User: The target is an HTH hxlR-type domain-containing protein from the Bacteroidota/Chlorobiota group.

Target sequence: MFVCSPETCPVTYTTSIIGGRWKPIIIYLISEGICRFGDMQRSMPLITKTMLTQELRDLERNGIIHRQVFAEIPPRVEYSLTDWGKKTLPVLQAMAVWGNEFRAKQ

Starting nanobody, numbered sequentially along the chain: QVQLQESGGGLVQPGGSLRLSCAASGSISSIFEIGWYRQPPGKQREWVATIFSGGSTIYADSVKGRFAISRDNAKNTVYLQMNDLKPEDTAVYYCNAGDGGDDSWGQGTQVTVSS

Predicted structure:
């Protein structure tokens, strides 16, 4: 007898941290240097401000991104990938490869 | 609504090079991803390469190291540089903005690699 749960399945655990509709896109945008809230929102016109705020907080809480405030007038806030955040990129690229291949056949 | 037009195909000998162009009818700066796909004779369409809006690229294993995808936002054009061409690369090549599952594929451009 075996028991499967989100905490014991590393794939399910991974998707709980970086999965969903927006988190993969956000990670990718930050990796490409699109690191300010407004720039991210313009790159994702369907996301609401509330949803982007929530997604960024989740990624920061899980140690995927880092939020830095620069003391300017007005203050400038930028996001960057942590070392662990950078390690998600090969995972997301593998998902994109699979998705593009599957989509090509549809 | 942005329309994409492929060009640059032709007949080339093995080992040769071609550059394909994907010209857009409008701005590509806000398009998250643009990809190249190909349909070999008698086979299903397959993915080749993708470029994302920030410039990052991914490739199918069969073309890594030989093909390079690039974009020029000022010209609203995506390129596929194909080097060291092999007979297996013979196909109609298409570009697409990656909105999946639709039937808005263009006419494509024929690439034939033959001695």
């Amino acid at each position: 007898m075996f028991v499967c749960s989100p905490e014991t399945c590393p794939v399910t655990y991974t998707t709980s941290i970086i999965g969903g509709r927006w988190k993969p896109i956000i990670i990718y945008l930050i990796s490409e240097g699109i690191c300010r809230f407004g720039d991210m929102q313009r790159s994702m016109p369907l996301i609401t401000k509330t949803m982007l705020t929530q997604e960024l907080r989740d990624l920061e809480r899980n140690g995927i991104i880092h939020r830095q405030v620069f003391a300017e007038i007005p203050p400038r806030v930028e996001y960057s990938l942590t070392d662990w955040g950078k390690k998600t990129l090969p995972v997301l690229q593998a998902m994109a490869v699979w998705g593009n291949e599957f989509r090509a056949k549809q | 609504q942005v329309q994409l037009q492929e060009s640059g195909g032709g007949l080339v000998q093995p080992g040769g090079s071609l550059r394909l162009s994907c010209a857009a009818s409008g701005s590509i700066s806000s398009i998250f991803e643009i990809g190249w796909y190909r349909q070999p004779p008698g086979k299903q369409r397959e993915w080749v390469a993708t470029i994302f809006s920030g410039g990052s690229t991914i490739y199918a294993d069969s073309v890594k190291g030989r093909f390079a995808i690039s974009r020029d936002n000022a010209k609203n054009t995506v390129y596929l540089q194909m080097n060291d061409l092999k007979p297996e690369d013979t196909a109609v090549y298409y570009c697409n903005a990656g909105d999946g599952g639709d039937d808005s594929w263009g006419q494509g451009t024929q690439v034939t690699v033959s001695s």

Advisor: All structures and binding outcomes here are computed, and none has been tested experimentally.

User: The first step puts alanine in place of the binder's Phe32, tyrosine in place of Ser53 and glutamate in place of Gly98. How is predicted binding affected?

Advisor: Phe32, in CDR1, packs against target Ile25 and Tyr28; Ser53, in CDR2, grazes target Tyr28; Gly98, in CDR3, grazes target Arg103. Predicted binding goes down sharply, with no reliable pose. Losing the ring at 32 may uncover a hydrophobic patch, though any of the replacements could contribute.

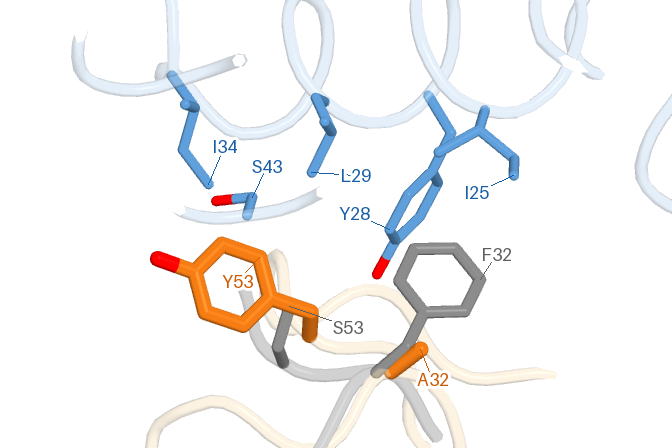
Alanine at 32 and tyrosine at 53, overlaid on the earlier pose near target Ile25, Tyr28 and Leu29, with old side chains gray, new ones orange and target residues blue. Dashes in these pictures mark polar contacts in a single prediction; a bond that most other predictions lack is treated as absent in the text.

User: Is tyrosine in place of Phe32, leucine in place of Ser56 and valine in place of Ile58 a downgrade from the parent sequence?

Advisor: In CDR2, Ser56 lies against target Tyr28 and hydrogen-bonds to target Glu32, while Ile58 rests on target Gln93 and Ala96. Yes, a predicted downgrade, without a trustworthy pose. Leucine cannot make serine's side-chain hydrogen bond, which is one possible cost.

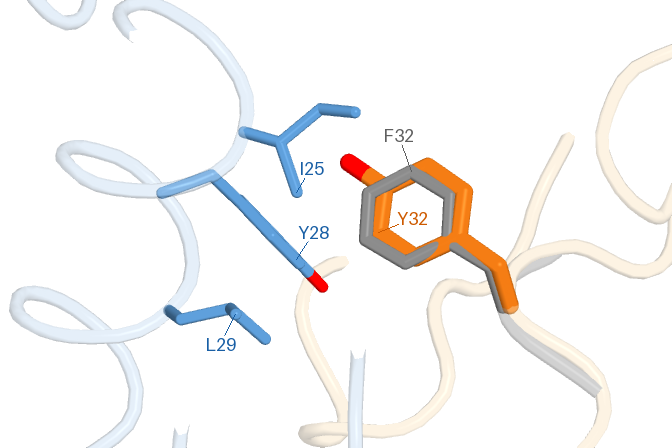
Tyrosine at 32, overlaid on the earlier pose beside target Ile25, Tyr28 and Leu29.

User: Briefly: tyrosine in place of Phe32, arginine in place of Gly54, and binding?

Advisor: Phe32 covers target Ile25 and Tyr28, and Gly54 in CDR2 skims target Tyr28 and Glu32. The pair greatly impairs predicted binding, leaving placement uncertain. A hydroxyl may suit the hydrophobic patch poorly, or the loop may need glycine's flexibility.

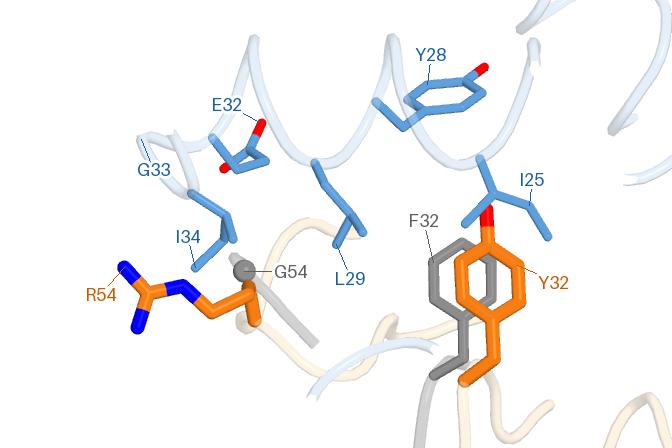
Arginine at 54 and tyrosine at 32 near target Ile25, Tyr28 and Glu32.

User: How does binding respond to arginine in place of Gly55, glutamine in place of Ile58 and aspartate in place of Gly100?

Advisor: Gly55's backbone hydrogen-bonds to target Glu32, Ile58 meets target Gln93 and Ala96, and Gly100 in CDR3 has no lasting contact. Predicted binding falls steeply, and no dependable pose emerges. Restricting the backbone at 55 or weakening hydrophobic packing at 58 could be responsible.

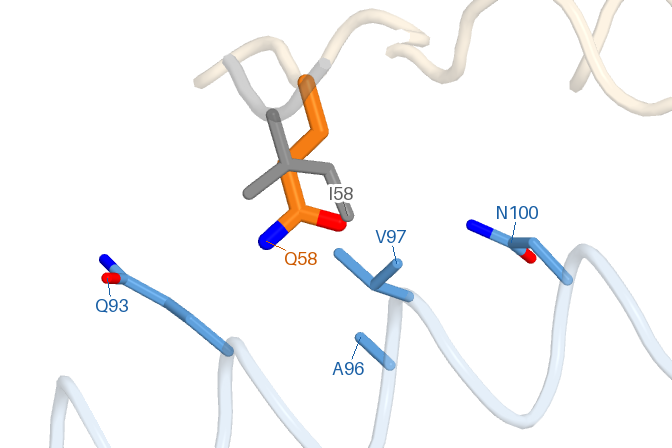
Glutamine at 58 beside target Gln93, Ala96 and Val97.

User: Should methionine in place of Phe32, lysine in place of Gly54 and tyrosine in place of Gly98 count as a downgrade?

Advisor: Phe32 sits on target Ile25 and Tyr28, while the glycines only brush the target. Yes, a large predicted downgrade, with no convincing pose. Hydrophobicity alone may not substitute for phenylalanine's flat ring, but the glycine replacements cloud that inference.

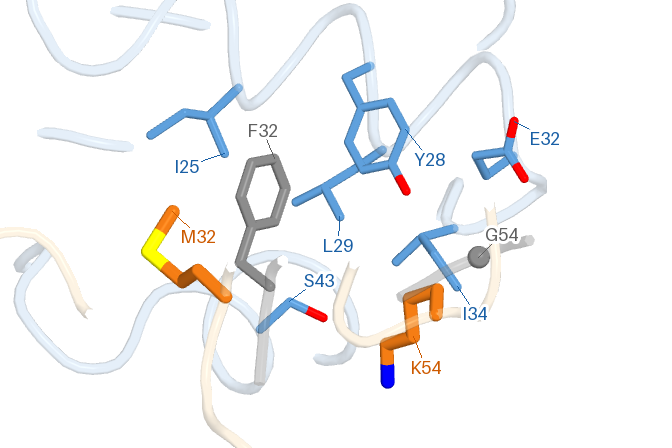
Methionine at 32 and lysine at 54 near target Ile25, Tyr28 and Glu32.

User: What about phenylalanine in place of Ser53 and lysine in place of Gly100?

Advisor: Ser53 just reaches target Tyr28, and Gly100 has no steady partner. There is essentially no predicted effect, so the parent sequence stays. Phe53 packs against target Leu29 and Ile34, while Lys100 finds no steady contact. Position 53 apparently has room for bulk, though the added packing brings no net gain here.

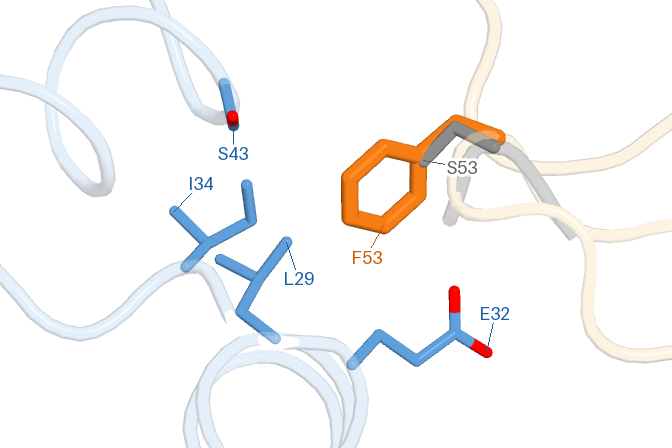
Phenylalanine at 53 beside target Leu29 and Ile34.

User: How is binding affected by arginine in place of Ser53 and leucine in place of Gly98?

Advisor: Ser53 and Gly98 lightly touch target Tyr28 and Arg103, respectively. Predicted binding goes up, and this becomes the parent sequence. Arg53 hydrogen-bonds to target Ser43, while Leu98 still only grazes target Arg103. Elsewhere, binder Glu33 gains a hydrogen bond to target Asn100, and binder Asn96 and Asp103 gain a hydrogen bond and a salt bridge, respectively, with target Arg103. Arginine's reach probably helps, although leucine could be shaping CDR3.

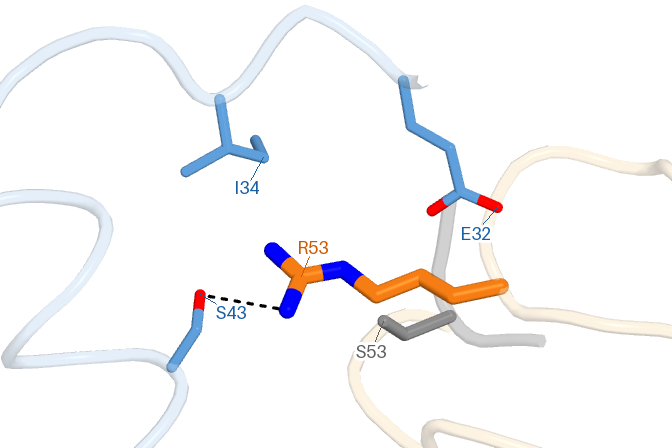
Arginine at 53 near target Glu32, Ile34 and Ser43.

User: Is isoleucine in place of Thr50, with valine in place of both Ile58 and Leu98, a downgrade from this parent sequence?

Advisor: Thr50 in CDR2 hydrogen-bonds to target Asn100, Ile58 now packs on target Gln93, Ala96 and Val97, and Leu98 skims target Arg103. Yes, a severe predicted downgrade, with the pose unresolved. Removing threonine's hydroxyl and shortening residue 58 may both loosen the hold on this helix.

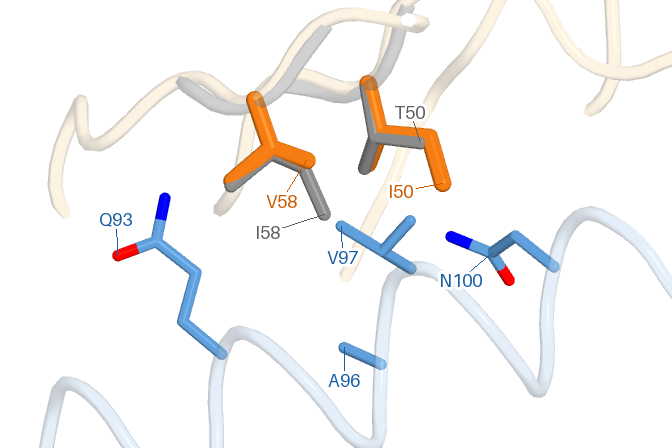
Valine at 58 and isoleucine at 50, overlaid on the earlier pose near target Ala96, Val97 and Asn100.

User: Briefly: valine in place of Thr57, arginine in place of Ile58, lysine in place of the binder's Asp103, and binding?

Advisor: Thr57 has no regular contact, Ile58 lies along the target helix at Gln93, Ala96 and Val97, and Asp103 in CDR3 pairs with target Arg103. These badly impair predicted binding, and no credible pose remains. Lysine could turn attraction into repulsion, and arginine puts charge on a largely nonpolar patch.

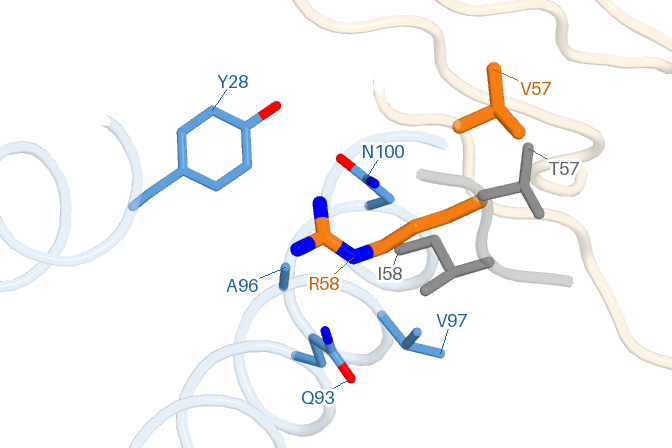
Arginine at 58 and valine at 57 near target Gln93, Ala96 and Val97.

User: How does binding change with asparagine in place of Ser30, glutamine in place of Glu33 and tyrosine in place of Phe52?

Advisor: In CDR1, Ser30 has no stable contact and Glu33 hydrogen-bonds to target Asn100; Phe52 in CDR2 now only brushes target Glu32 and Ala96. Predicted binding rises greatly, making this the parent sequence.

Asn30 packs against target Arg42 and forms a backbone hydrogen bond with target Ser43. Tyr52 packs on target Tyr28, while Gln33 merely grazes target Asn100. Arg53 gains a salt bridge and hydrogen bond with target Asp39, and Phe32 reaches target Leu29, although Ile58 loses target Ala96. The loops seem to settle better together, so no single replacement earns the credit.

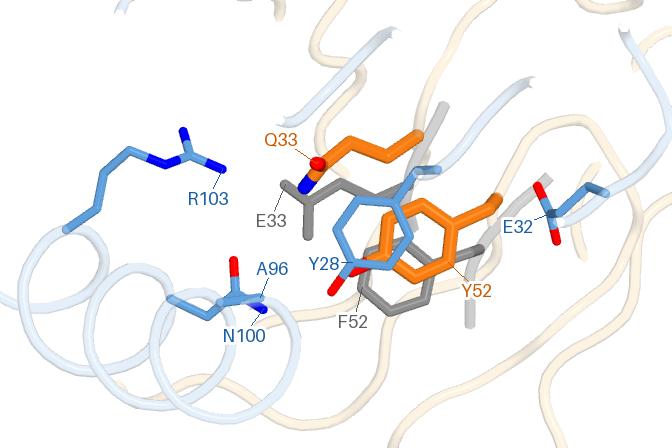
Tyrosine at 52 and glutamine at 33 near target Tyr28, Asn100 and Arg103.

User: Are alanine in place of Gly54 and leucine in place of Ile58 a downgrade?

Advisor: Gly54's backbone now hydrogen-bonds to target Glu32, and Ile58 rests on target Gln93. Yes, a major predicted downgrade. Leu58 keeps that contact, but Ala54 packs on target Tyr28 and Glu32 without the hydrogen bond. Asn30 loses its contacts and Phe32 loses target Tyr28, suggesting that even small changes can shift the loops.

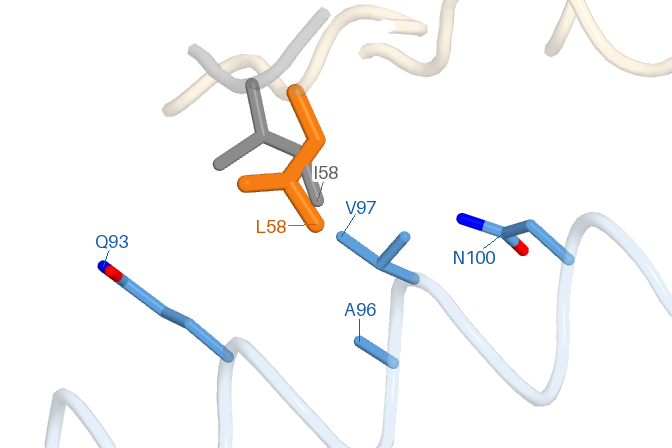
Leucine at 58 beside target Gln93, Ala96 and Val97.

User: What do phenylalanine in place of Tyr52 and serine in place of Arg53 do?

Advisor: Tyr52 packs on target Tyr28. Arg53 lies against target Ile34 and bonds with target Asp39 and Ser43, despite the nearby positive charge of target Arg42. These reversions strongly impair predicted binding. Phe52 keeps the ring contact, but Ser53 only grazes target Tyr28, and Asn30 disengages. Serine is probably too short to sustain the polar network.

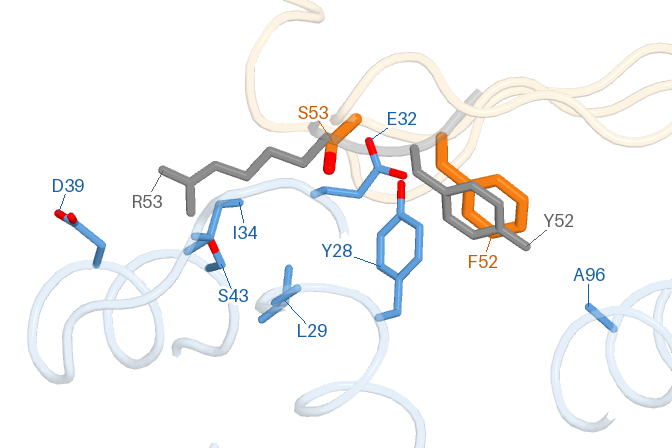
Serine at 53 and phenylalanine at 52 near target Tyr28, Asp39 and Ser43.

User: How is binding affected by isoleucine in place of Arg53 and phenylalanine in place of Gly54?

Advisor: Arg53 engages target Ile34, Asp39 and Ser43, while Gly54 bonds to target Glu32. Predicted binding goes far down. Ile53 only skims target Tyr28, Phe54 packs on target Leu29, Ile34 and Ser43, and Asn30 loses its hold. The new packing apparently cannot repay the lost polar bonds.

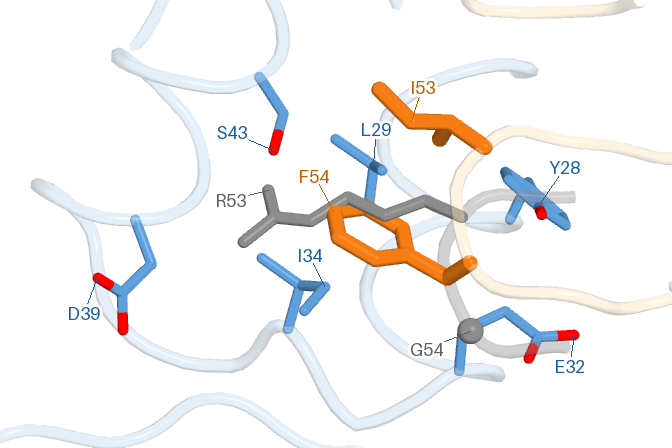
Phenylalanine at 54 and isoleucine at 53 near target Leu29, Ile34 and Asp39.

User: Would glutamine in place of Asn30, methionine in place of Tyr52 and arginine in place of Gly54 be a downgrade?

Advisor: Asn30 contacts target Arg42 and Ser43, Tyr52 meets target Tyr28, and Gly54 bonds to target Glu32. Yes, a large predicted downgrade. Met52 keeps its contact, but Gln30 has no steady partner, and Arg54 packs on target Glu32 and Ile34 without forming a salt bridge. Arg53 loses target Asp39 and Ser56 loses its backbone bond to target Glu32, perhaps because CDR2 is displaced.

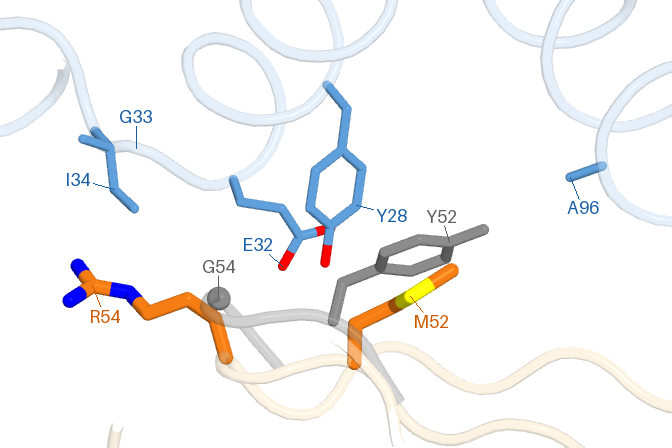
Arginine at 54 and methionine at 52 near target Tyr28, Glu32 and Ile34.

User: Briefly: valine in place of Ile58, arginine in place of Gly100, and binding?

Advisor: Ile58 packs on target Gln93, and Gly100 now skims target Arg21, Trp22, Ile25, Ser43 and Leu46. The pair severely impairs predicted binding, leaving no reliable pose. Arginine may crowd this spot, but lysine was tolerated in an earlier parent sequence, and every variant carrying Val58 has lost ground.

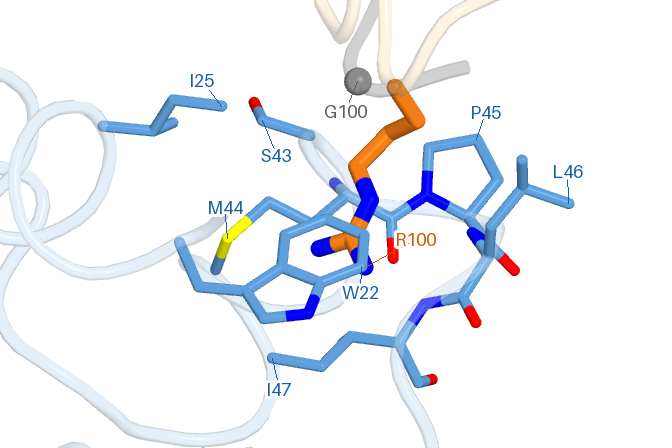
Arginine at 100, overlaid on the earlier pose near target Trp22, Ile25 and Leu46.

User: How does binding respond to histidine in place of Asn30, glutamate in place of Tyr52 and tyrosine in place of Asp99?

Advisor: Asn30 holds target Arg42 and Ser43, Tyr52 rests on target Tyr28, and Asp99 in CDR3 packs on target Pro45. Predicted binding drops sharply. His30 and Tyr99 make no lasting contact, and Arg53 loses target Asp39. Glu52 sits near target Glu32, so charge repulsion probably adds to the lost packing.

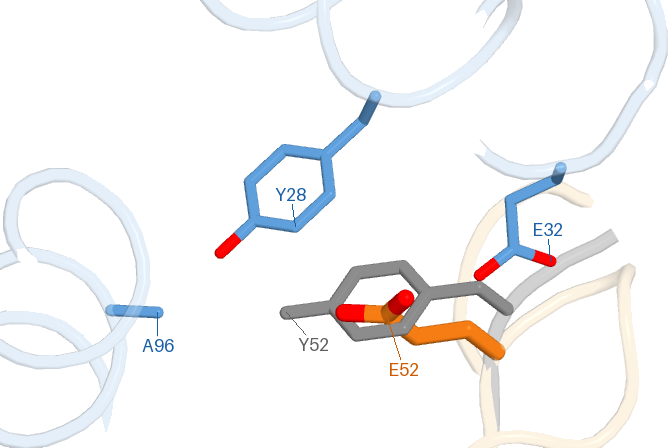
Glutamate at 52 near target Tyr28, Glu32 and Ala96.

User: Is phenylalanine in place of Tyr52, with leucine in place of both Gly55 and Gly100, a downgrade?

Advisor: Tyr52 packs on target Tyr28, Gly55 brushes target Glu32, and Gly100 skims the surface around target Trp22. Yes, a predicted downgrade. Phe52 only grazes target Glu32 and Ala96, Leu55 has no steady contact, and Leu100 packs on target Pro45. Ile58 regains target Ala96 and Val97, but Asn30 disengages and Phe32 loses target Ile25, suggesting a shift at CDR1's expense.

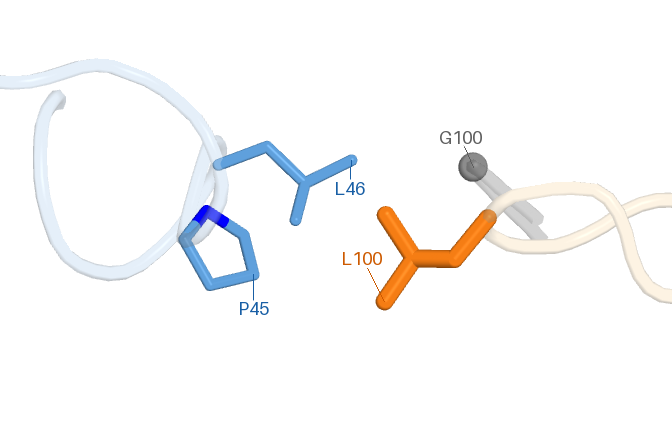
Leucine at 100 beside target Pro45 and Leu46, with the old binder overlaid on the new pose.

User: Which design is best overall, and what does this target want?

Advisor: The best carries Asn30, Gln33, Tyr52, Arg53 and Leu98, with a confident modelled interface and far better predicted binding than the start.

Final sequence: QVQLQESGGGLVQPGGSLRLSCAASGSISNIFQIGWYRQPPGKQREWVATIYRGGSTIYADSVKGRFAISRDNAKNTVYLQMNDLKPEDTAVYYCNALDGGDDSWGQGTQVTVSS

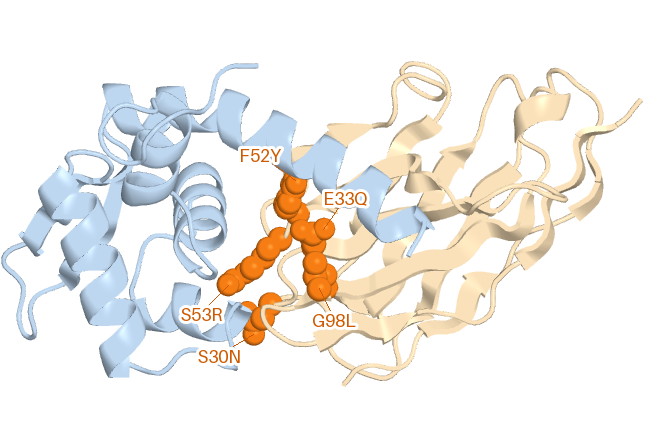
The whole final complex, with the target pale blue, the binder pale orange and changed side chains as orange spheres.

The predictions favor aromatic packing around target Tyr28, from binder Phe32 and Tyr52, and a long, positive Arg53 reaching target Asp39 and Ser43, with compact, polar Asn30 nearby. Gly54 and Ser56 supply hydrogen bonds to target Glu32.

Along the target's last helix, they favor keeping Ile58 against target Gln93, Thr50's hydroxyl at target Asn100, and Asn96 and negative Asp103 at target Arg103. The binder's framework residues Tyr37, Gln44, Arg45 and Trp47 also grip this helix, but were never varied.

They disfavor replacing Phe32 or Ile58, adding side chains at 54 or 55, putting negative charge at 52 and reversing the charge at binder position 103. Because every step combines replacements, each of these preferences remains an inference.